Client: The target is a MarR family transcriptional regulator from Rhodospirillales.

Target sequence: MRRDKPAENFKLETFFPYLVRIYYRAVSRSVSTIYEKEYDLTVSEWRAMAVLGNSDDPLSAGEIVTRSSIDKVKVSRAISGLTQKGYLERKVDEGDRRKVALQLTRNGYYVFDELVAKVQDLESQLLEGFDAGEKDQLLSLMARVRKNADKLNGSEEM

Starting minibinder: NNLDFEVEFDEELFEMQKIAIKETPEEYRSAYRKAIEKGWSDLQLMKLLIVLNAEYVRKYGDDE

Predicted complex (target, then binder):
């Protein structure tokens, strides 16, 4: 016995939330290939490195958790991994010795700068063939989708 | 397992590392427990946890 009309018209391959998942996986895999294969970094290590590399100041472990949106256990392991690879060091806060902050080492900054250049080049390749107007429209449309999703969830921005 | 590196004691990180080690296989937890039984200082324990957690990630990876 065939299904009723609503389920009959559903097509997964054009269902927008499913397409978002497919696009995310493709783009994310492209980026992860760079930091995993060339630098032996996990996703959490890359994200922690990026948070630290983008910061003008050393950050506490808790601040890394907050800014990265990675769970505390994964941040702790990322900090450990980066430390063992020689990319991360600790600094005692001169004003409050009970506060210890983290920053990238010289080698850590070198790796971060190389990675940024490569992921920016990858971004250019992902957007190849788009003119400035198309890029602006893409970002605008994605922002509108996010705004609608936030409204439905009652949540604020991510 | 080379603990001959310099690091300042970081209480916040140490607490996070203690939580993280609980979510590892027995071999890692046993190594940490043995160091406690030997009377290692908090700094030595933190250094050990840095090594153990890094080895765990190297072997088992990291998923989102």
């Amino acid at each position: 016995m065939r299904r009723d009309k609503p389920a009959e018209n559903f097509k997964l391959e054009t269902f927008f939330p499913y397409l978002v998942r497919i696009y995310y996986r493709a783009v994310s895999r492209s980026v992860s290939t760079i930091y995993e294969k060339e630098y032996d970094l996990t996703v959490s290590e890359w994200r922690a490195m990026a948070v630290l590399g983008n910061s003008d100041d050393p950050l506490s472990a808790g601040e890394i958790v907050t800014r990265s949106s990675i769970d505390k256990v994964k941040v702790s392991r990322a900090i450990s991994g980066l430390t063992q690879k020689g990319y991360l060091e600790r600094k005692v806060d001169e004003g409050d010795r009970r506060k210890v902050a983290l920053q990238l080492t010289r080698n850590g900054y070198y790796v971060f700068d190389e990675l940024v250049a490569k992921v920016q080049d990858l971004e250019s390749q992902l957007l190849e063939g788009f003119d400035a107007g198309e890029k602006d429209q893409l970002l605008s449309l994605m922002a509108r989708v996010r705004k609608n999703a936030d409204k439905l969830n009652g949540s604020e921005e991510m | 397992n080379n603990l001959d590196f310099e690091v300042e004691f970081d209480e916040e990180l140490f607490e996070m590392q203690k939580i993280a080690i609980k979510e590892t296989p027995e071999e890692y937890r046993s190594a940490y427990r043995k160091a406690i039984e030997k009377g290692w200082s908090d700094l030595q324990l933190m250094k050990l946890l840095i090594v153990l957690n890094a080895e765990y990630v190297r072997k088992y990876g990291d998923d989102e």

Consultant: All structures and effects discussed here are computed, not measured.

Client: Would the D62E variant bind the target more weakly than the starting design, or more strongly?

Consultant: Probably neither; the predictions are roughly equal. The longer loop side chain keeps hydrogen bonding to the target's S44 and adds a hydrogen bond to T42, but loses the salt bridge with K74. The changes may cancel. The starting design remains the parent, the best so far.

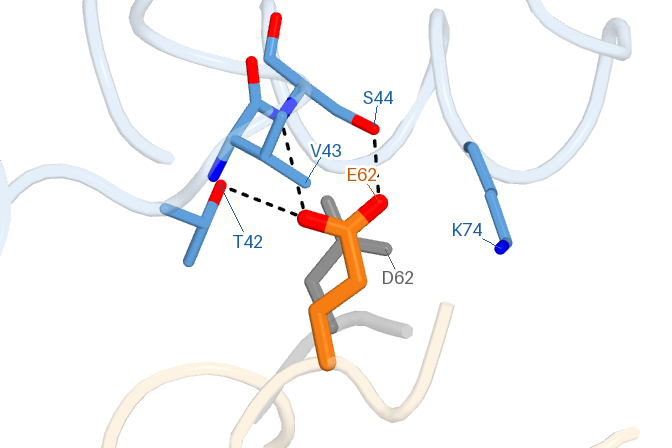
D62E, with the old side chain gray, the new one orange, and target residues T42, S44 and K74 blue. The close-ups each come from a single predicted structure, whose polar contacts are dashed; a bond that most other predictions lack is treated as absent in the text.

Client: Is binding worse or better with I50T+K59E?

Consultant: Neither; predicted binding is about unchanged. In the binder's third helix, threonine rests against the target's S80, T83 and Q84 as isoleucine does, while position 59 makes no lasting contact either way. Binder Q17 loses its hydrogen bond to target S80. Neither mutation is kept.

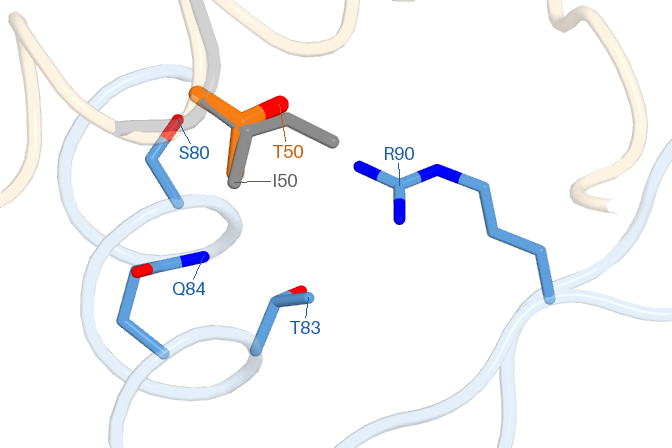
I50T beside target S80, T83 and Q84.

Client: Does E23L+N53K retain, exceed or fall short of the parent's binding?

Consultant: It falls short in the prediction, with no reliable bound arrangement. In the parent, loop residue E23 touches the target's V73 and makes a backbone hydrogen bond with R77, which N53 also meets from the third helix. Lysine might repel that arginine, but this step cannot separate the mutations.

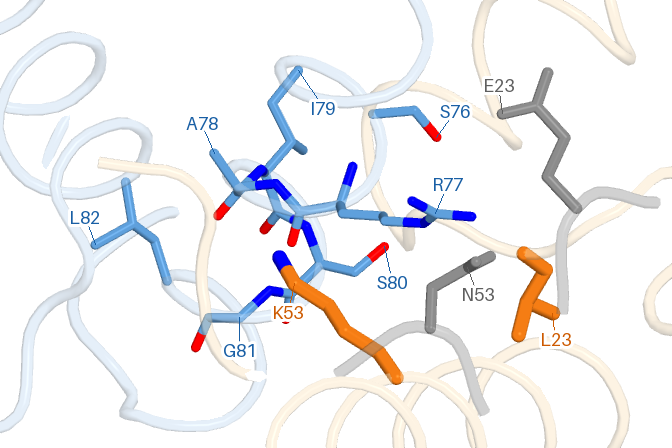
E23L+N53K overlaid on the parent's pose, near target S76, R77 and S80.

Client: So if I introduce V51N, does binding go down?

Consultant: Yes, it is predicted to drop, and the binder's placement becomes uncertain. V51 only grazes the target's Q84, so contacts explain little. Asparagine, a polar residue and poor helix former, may unsettle the third helix.

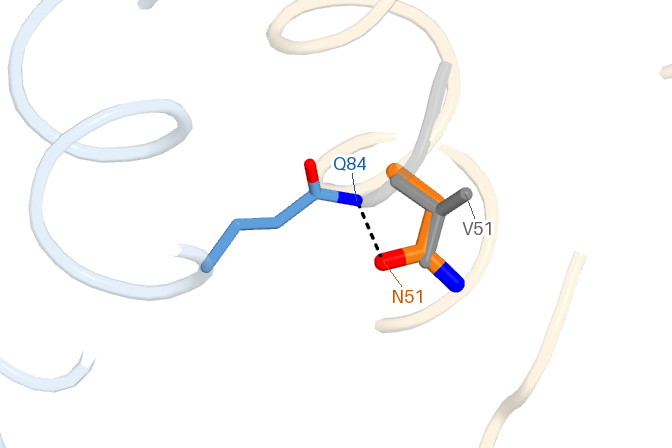
V51N beside target Q84.

Client: Would E23M+L49I bind more weakly than the parent, or more strongly?

Consultant: More weakly, the prediction suggests, and no clear binding mode emerges. Another hydrophobic residue replaces E23 beside the target's V73 and R77, perhaps removing a helpful charge. L49 hardly reaches target S80, but a beta-branched isoleucine could disturb its helix.

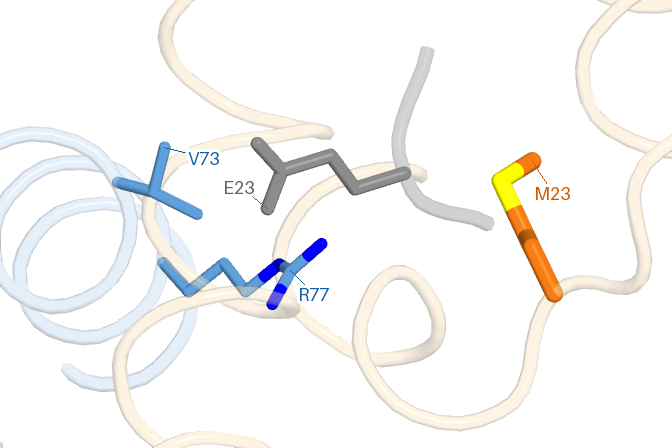
E23M overlaid on the parent's pose, near target V73 and R77.

Client: Is binding worse or better with E8D?

Consultant: Neither, as modelled. Both acidic loop residues touch the target's V92. Aspartate adds a backbone hydrogen bond with target R90 without evident benefit, so the parent stays.

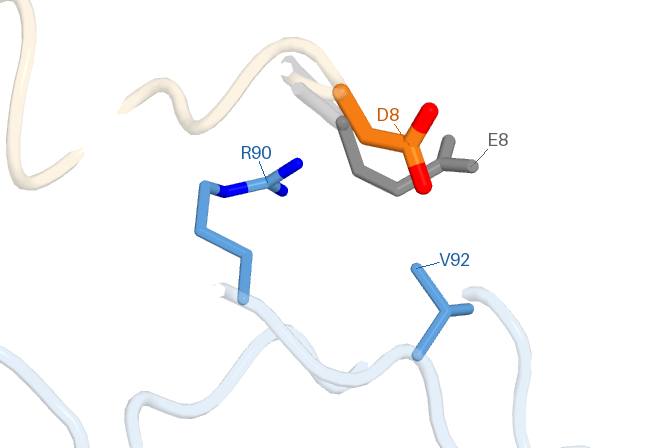
E8D beside target R90 and V92.

Client: Does D10E+L13F retain, exceed or fall short of the parent's binding?

Consultant: It is predicted to fall short, and cannot be placed with confidence. The parent's D10 lies in a loop against target V100, and its L13, in the first helix, against target I79. Both replacements are larger, so either might crowd the site.

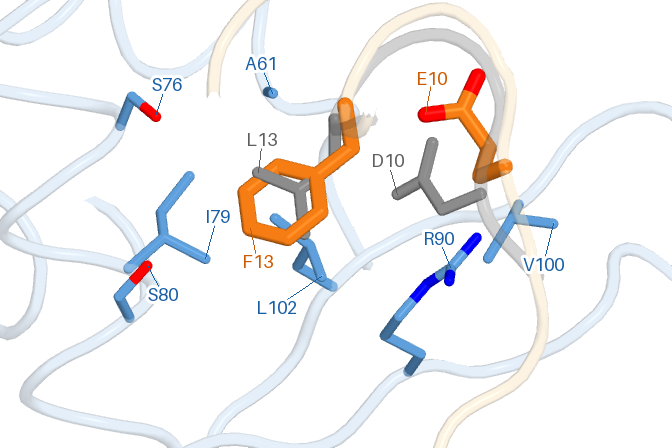
D10E+L13F near target I79, R90 and V100.

Client: If I introduce D10N alone, does binding go down?

Consultant: Yes, computed binding drops, leaving no dependable pose. Asparagine is about the size of aspartate and should fit against target V100, so the lost negative charge, near target R90, is the likelier cause.

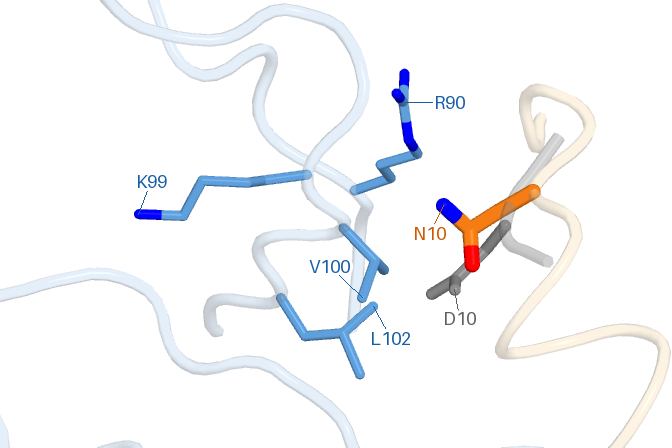
D10N near target R90, K99 and V100.

Client: Would N53E bind more weakly than the parent, or more strongly?

Consultant: Far more strongly, by prediction. Asparagine simply leans on the target's R77, whereas glutamate keeps that contact and hydrogen bonds to S76 and S80. Its extra reach and negative charge plausibly suit these serines beside an arginine. The gain comes even though binder Q17 loses its bonds to the same serines and binder E23 leaves target V73. This becomes the parent.

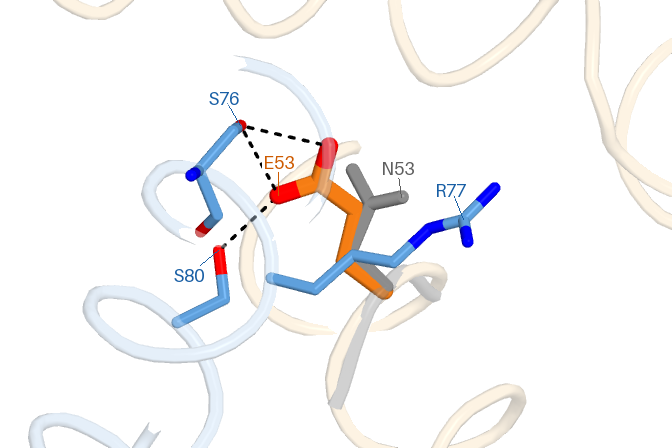
N53E beside target S76, R77 and S80.

Client: Is binding worse or better with A20S?

Consultant: Neither; it is expected to stay about level. In the first helix, serine trades alanine's packing against target V73 for hydrogen bonding with target R77, apparently an even exchange. Alanine stays.

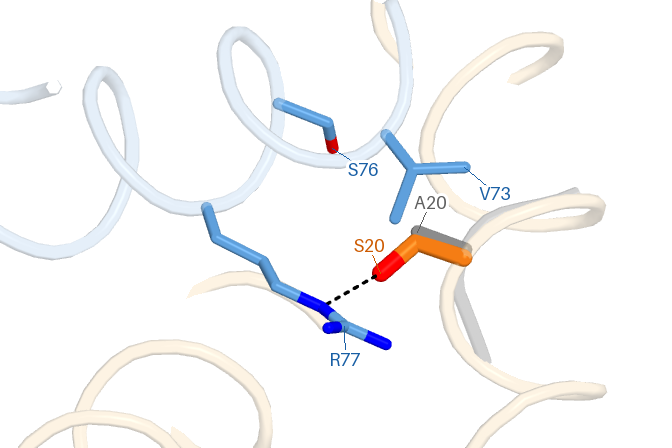
A20S beside target V73, S76 and R77.

Client: Does V7I+L13Q retain, exceed or fall short of the parent's binding?

Consultant: It exceeds it in the prediction. Glutamine preserves leucine's contact with the target's I79 and adds a hydrogen bond to R90, which loop position 7 only brushes before and after. Binder M46 also settles against target R90, and binder E53 against target S80. The contacts point toward Q13, though its effect is not isolated. Both mutations carry forward.

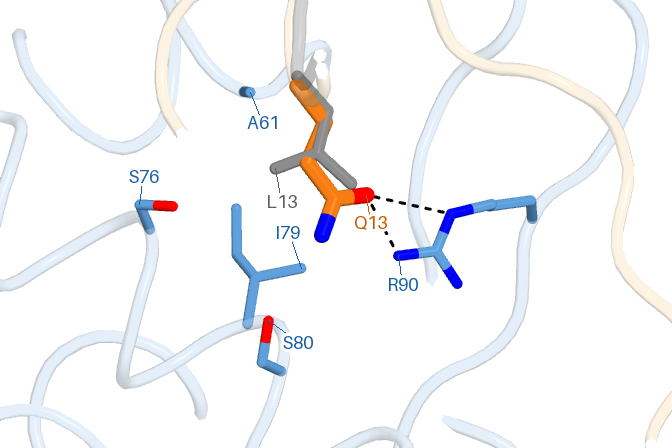
L13Q near target I79, S80 and R90.

Client: So if I add E8I+M46F, does binding go down?

Consultant: No, predicted binding goes up. Where E8 meets only the target's V92, isoleucine spreads across R90, K91, V92 and V100, a strand surface whose valines and long aliphatic stems should welcome a hydrophobic group. F46, in the third helix, lies against target R90 as methionine does. That arginine also gains packing from binder I7 and a salt bridge with binder D10, while binder Q13 bonds to the backbone of target S76. The binder's M16 and I50 lose some packing. Neither mutation can be credited alone, and both enter the parent.

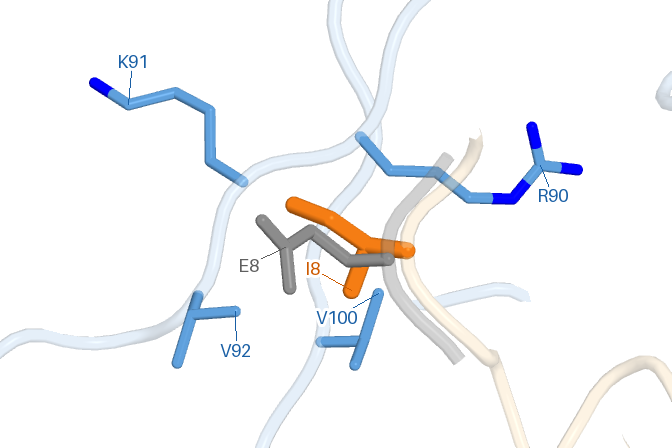
E8I beside target R90, K91, V92 and V100.

Client: Would A20L+E64F bind more weakly than this parent, or more strongly?

Consultant: Far more weakly, as computed, with no trustworthy placement. The parent's terminal E64 hydrogen bonds to the target's Y24, touches V43 and forms a salt bridge with R47. Phenylalanine's side chain cannot supply those polar bonds. Leucine may also be too bulky where alanine meets target V73.

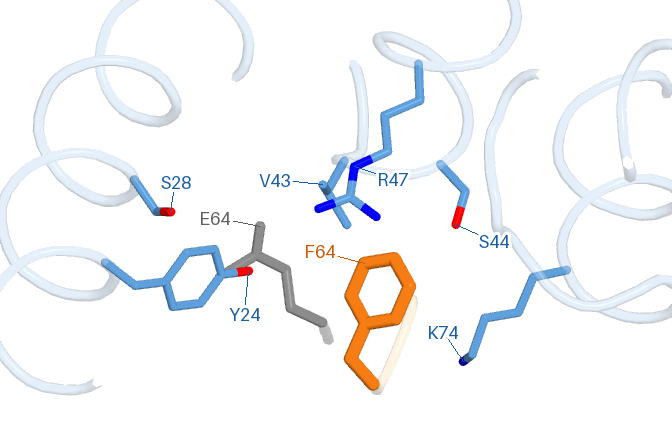
E64F near target Y24, V43 and R47.

Client: Is binding worse or better with D62E on the current parent?

Consultant: Neither; the prediction is again about unchanged. Either acid hydrogen bonds to the target's T42 and S44. Glutamate adds packing on S44, but binder V57 loses touch with T42, and binder E64 loses its salt bridge to target R47. D62 stays.

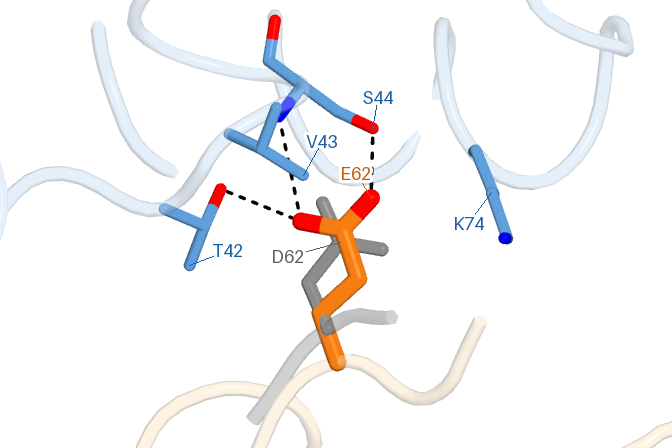
D62E beside target T42, V43 and S44.

Client: Does I8F+Q13K retain, exceed or fall short of the parent's binding?

Consultant: It is predicted to fall far short, with no convincing bound structure. The parent's Q13 hydrogen bonds to the target's S80, R90 and S76 backbone. Lysine's charged side chain cannot accept hydrogen bonds and may repel R90, while phenylalanine may fit the strands less well than isoleucine. Either could be responsible.

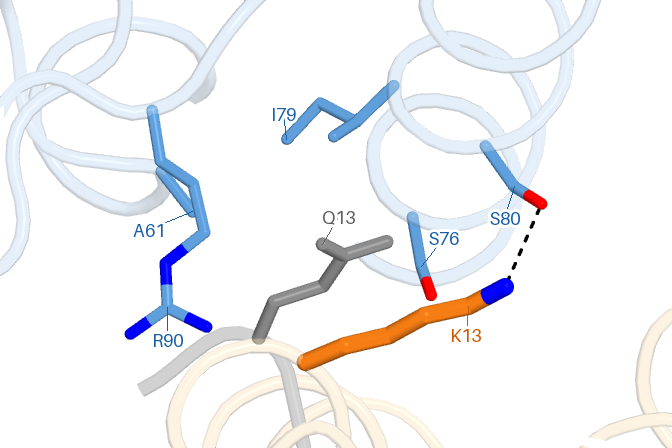
Q13K near target S76, S80 and R90.

Client: So if I introduce Q17M+E23D, does binding go down?

Consultant: Yes, modelled binding drops sharply. In the first helix, Q17 only skims the target's S76 and S80, and methionine skims S76. Position 23 keeps its backbone hydrogen bond with target R77. Binder M16 loses contact with target V65, and binder V57 with target T42, but these modest changes do not explain so large a fall.

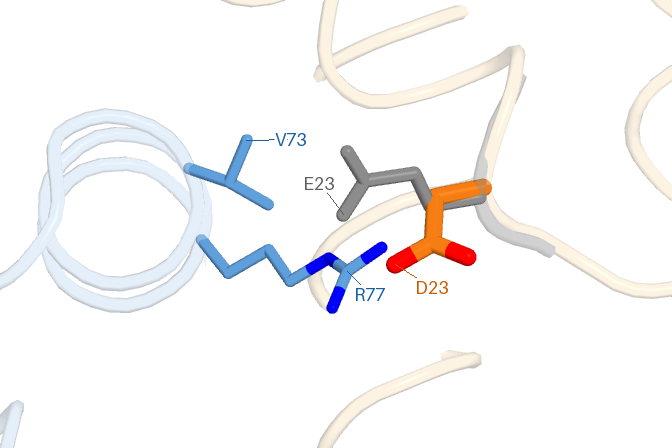
E23D beside target V73 and R77.

Client: Which design is best overall?

Consultant: The one carrying V7I+E8I+L13Q+M46F+N53E. It is predicted to bind far better than the start, with a confidently modelled interface.

Final sequence: NNLDFEIIFDEEQFEMQKIAIKETPEEYRSAYRKAIEKGWSDLQLFKLLIVLEAEYVRKYGDDE

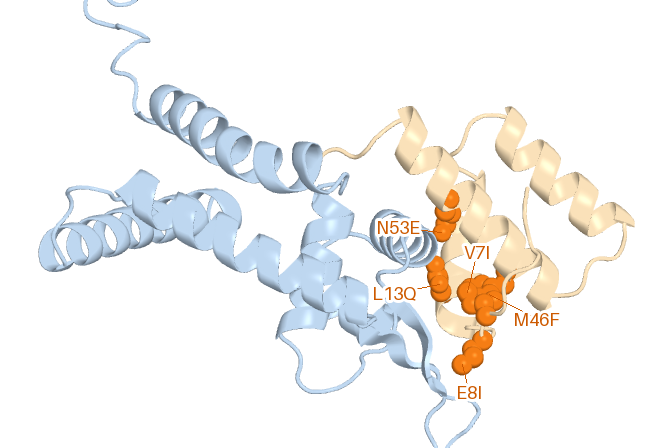
The final complex, with the target pale blue, the binder pale orange, and side chains that differ from the start as orange spheres.

Client: What does this target want from a binder?

Consultant: The predictions favor hydrogen-bonding partners for the target helix bearing S76, R77 and S80, above all glutamate at binder position 53. They also favor glutamine at 13, linking that helix to target R90, and hydrophobic residues at 7, 8 and 46 against the target's strands, although those gains come from paired mutations.

Acidic binder residues complete the interface: D10 by target R90, either acid at 62 by target T42 and S44, and E64 by target R47. A small residue, alanine or serine, suits position 20.

The predictions argue against asparagine at 10 or 51. Less certainly, because the evidence comes from pairs, they disfavor lysine at 13 or 53 near the target's arginines, phenylalanine at 8, 13 or 64, leucine at 20, and replacing Q17 or E23.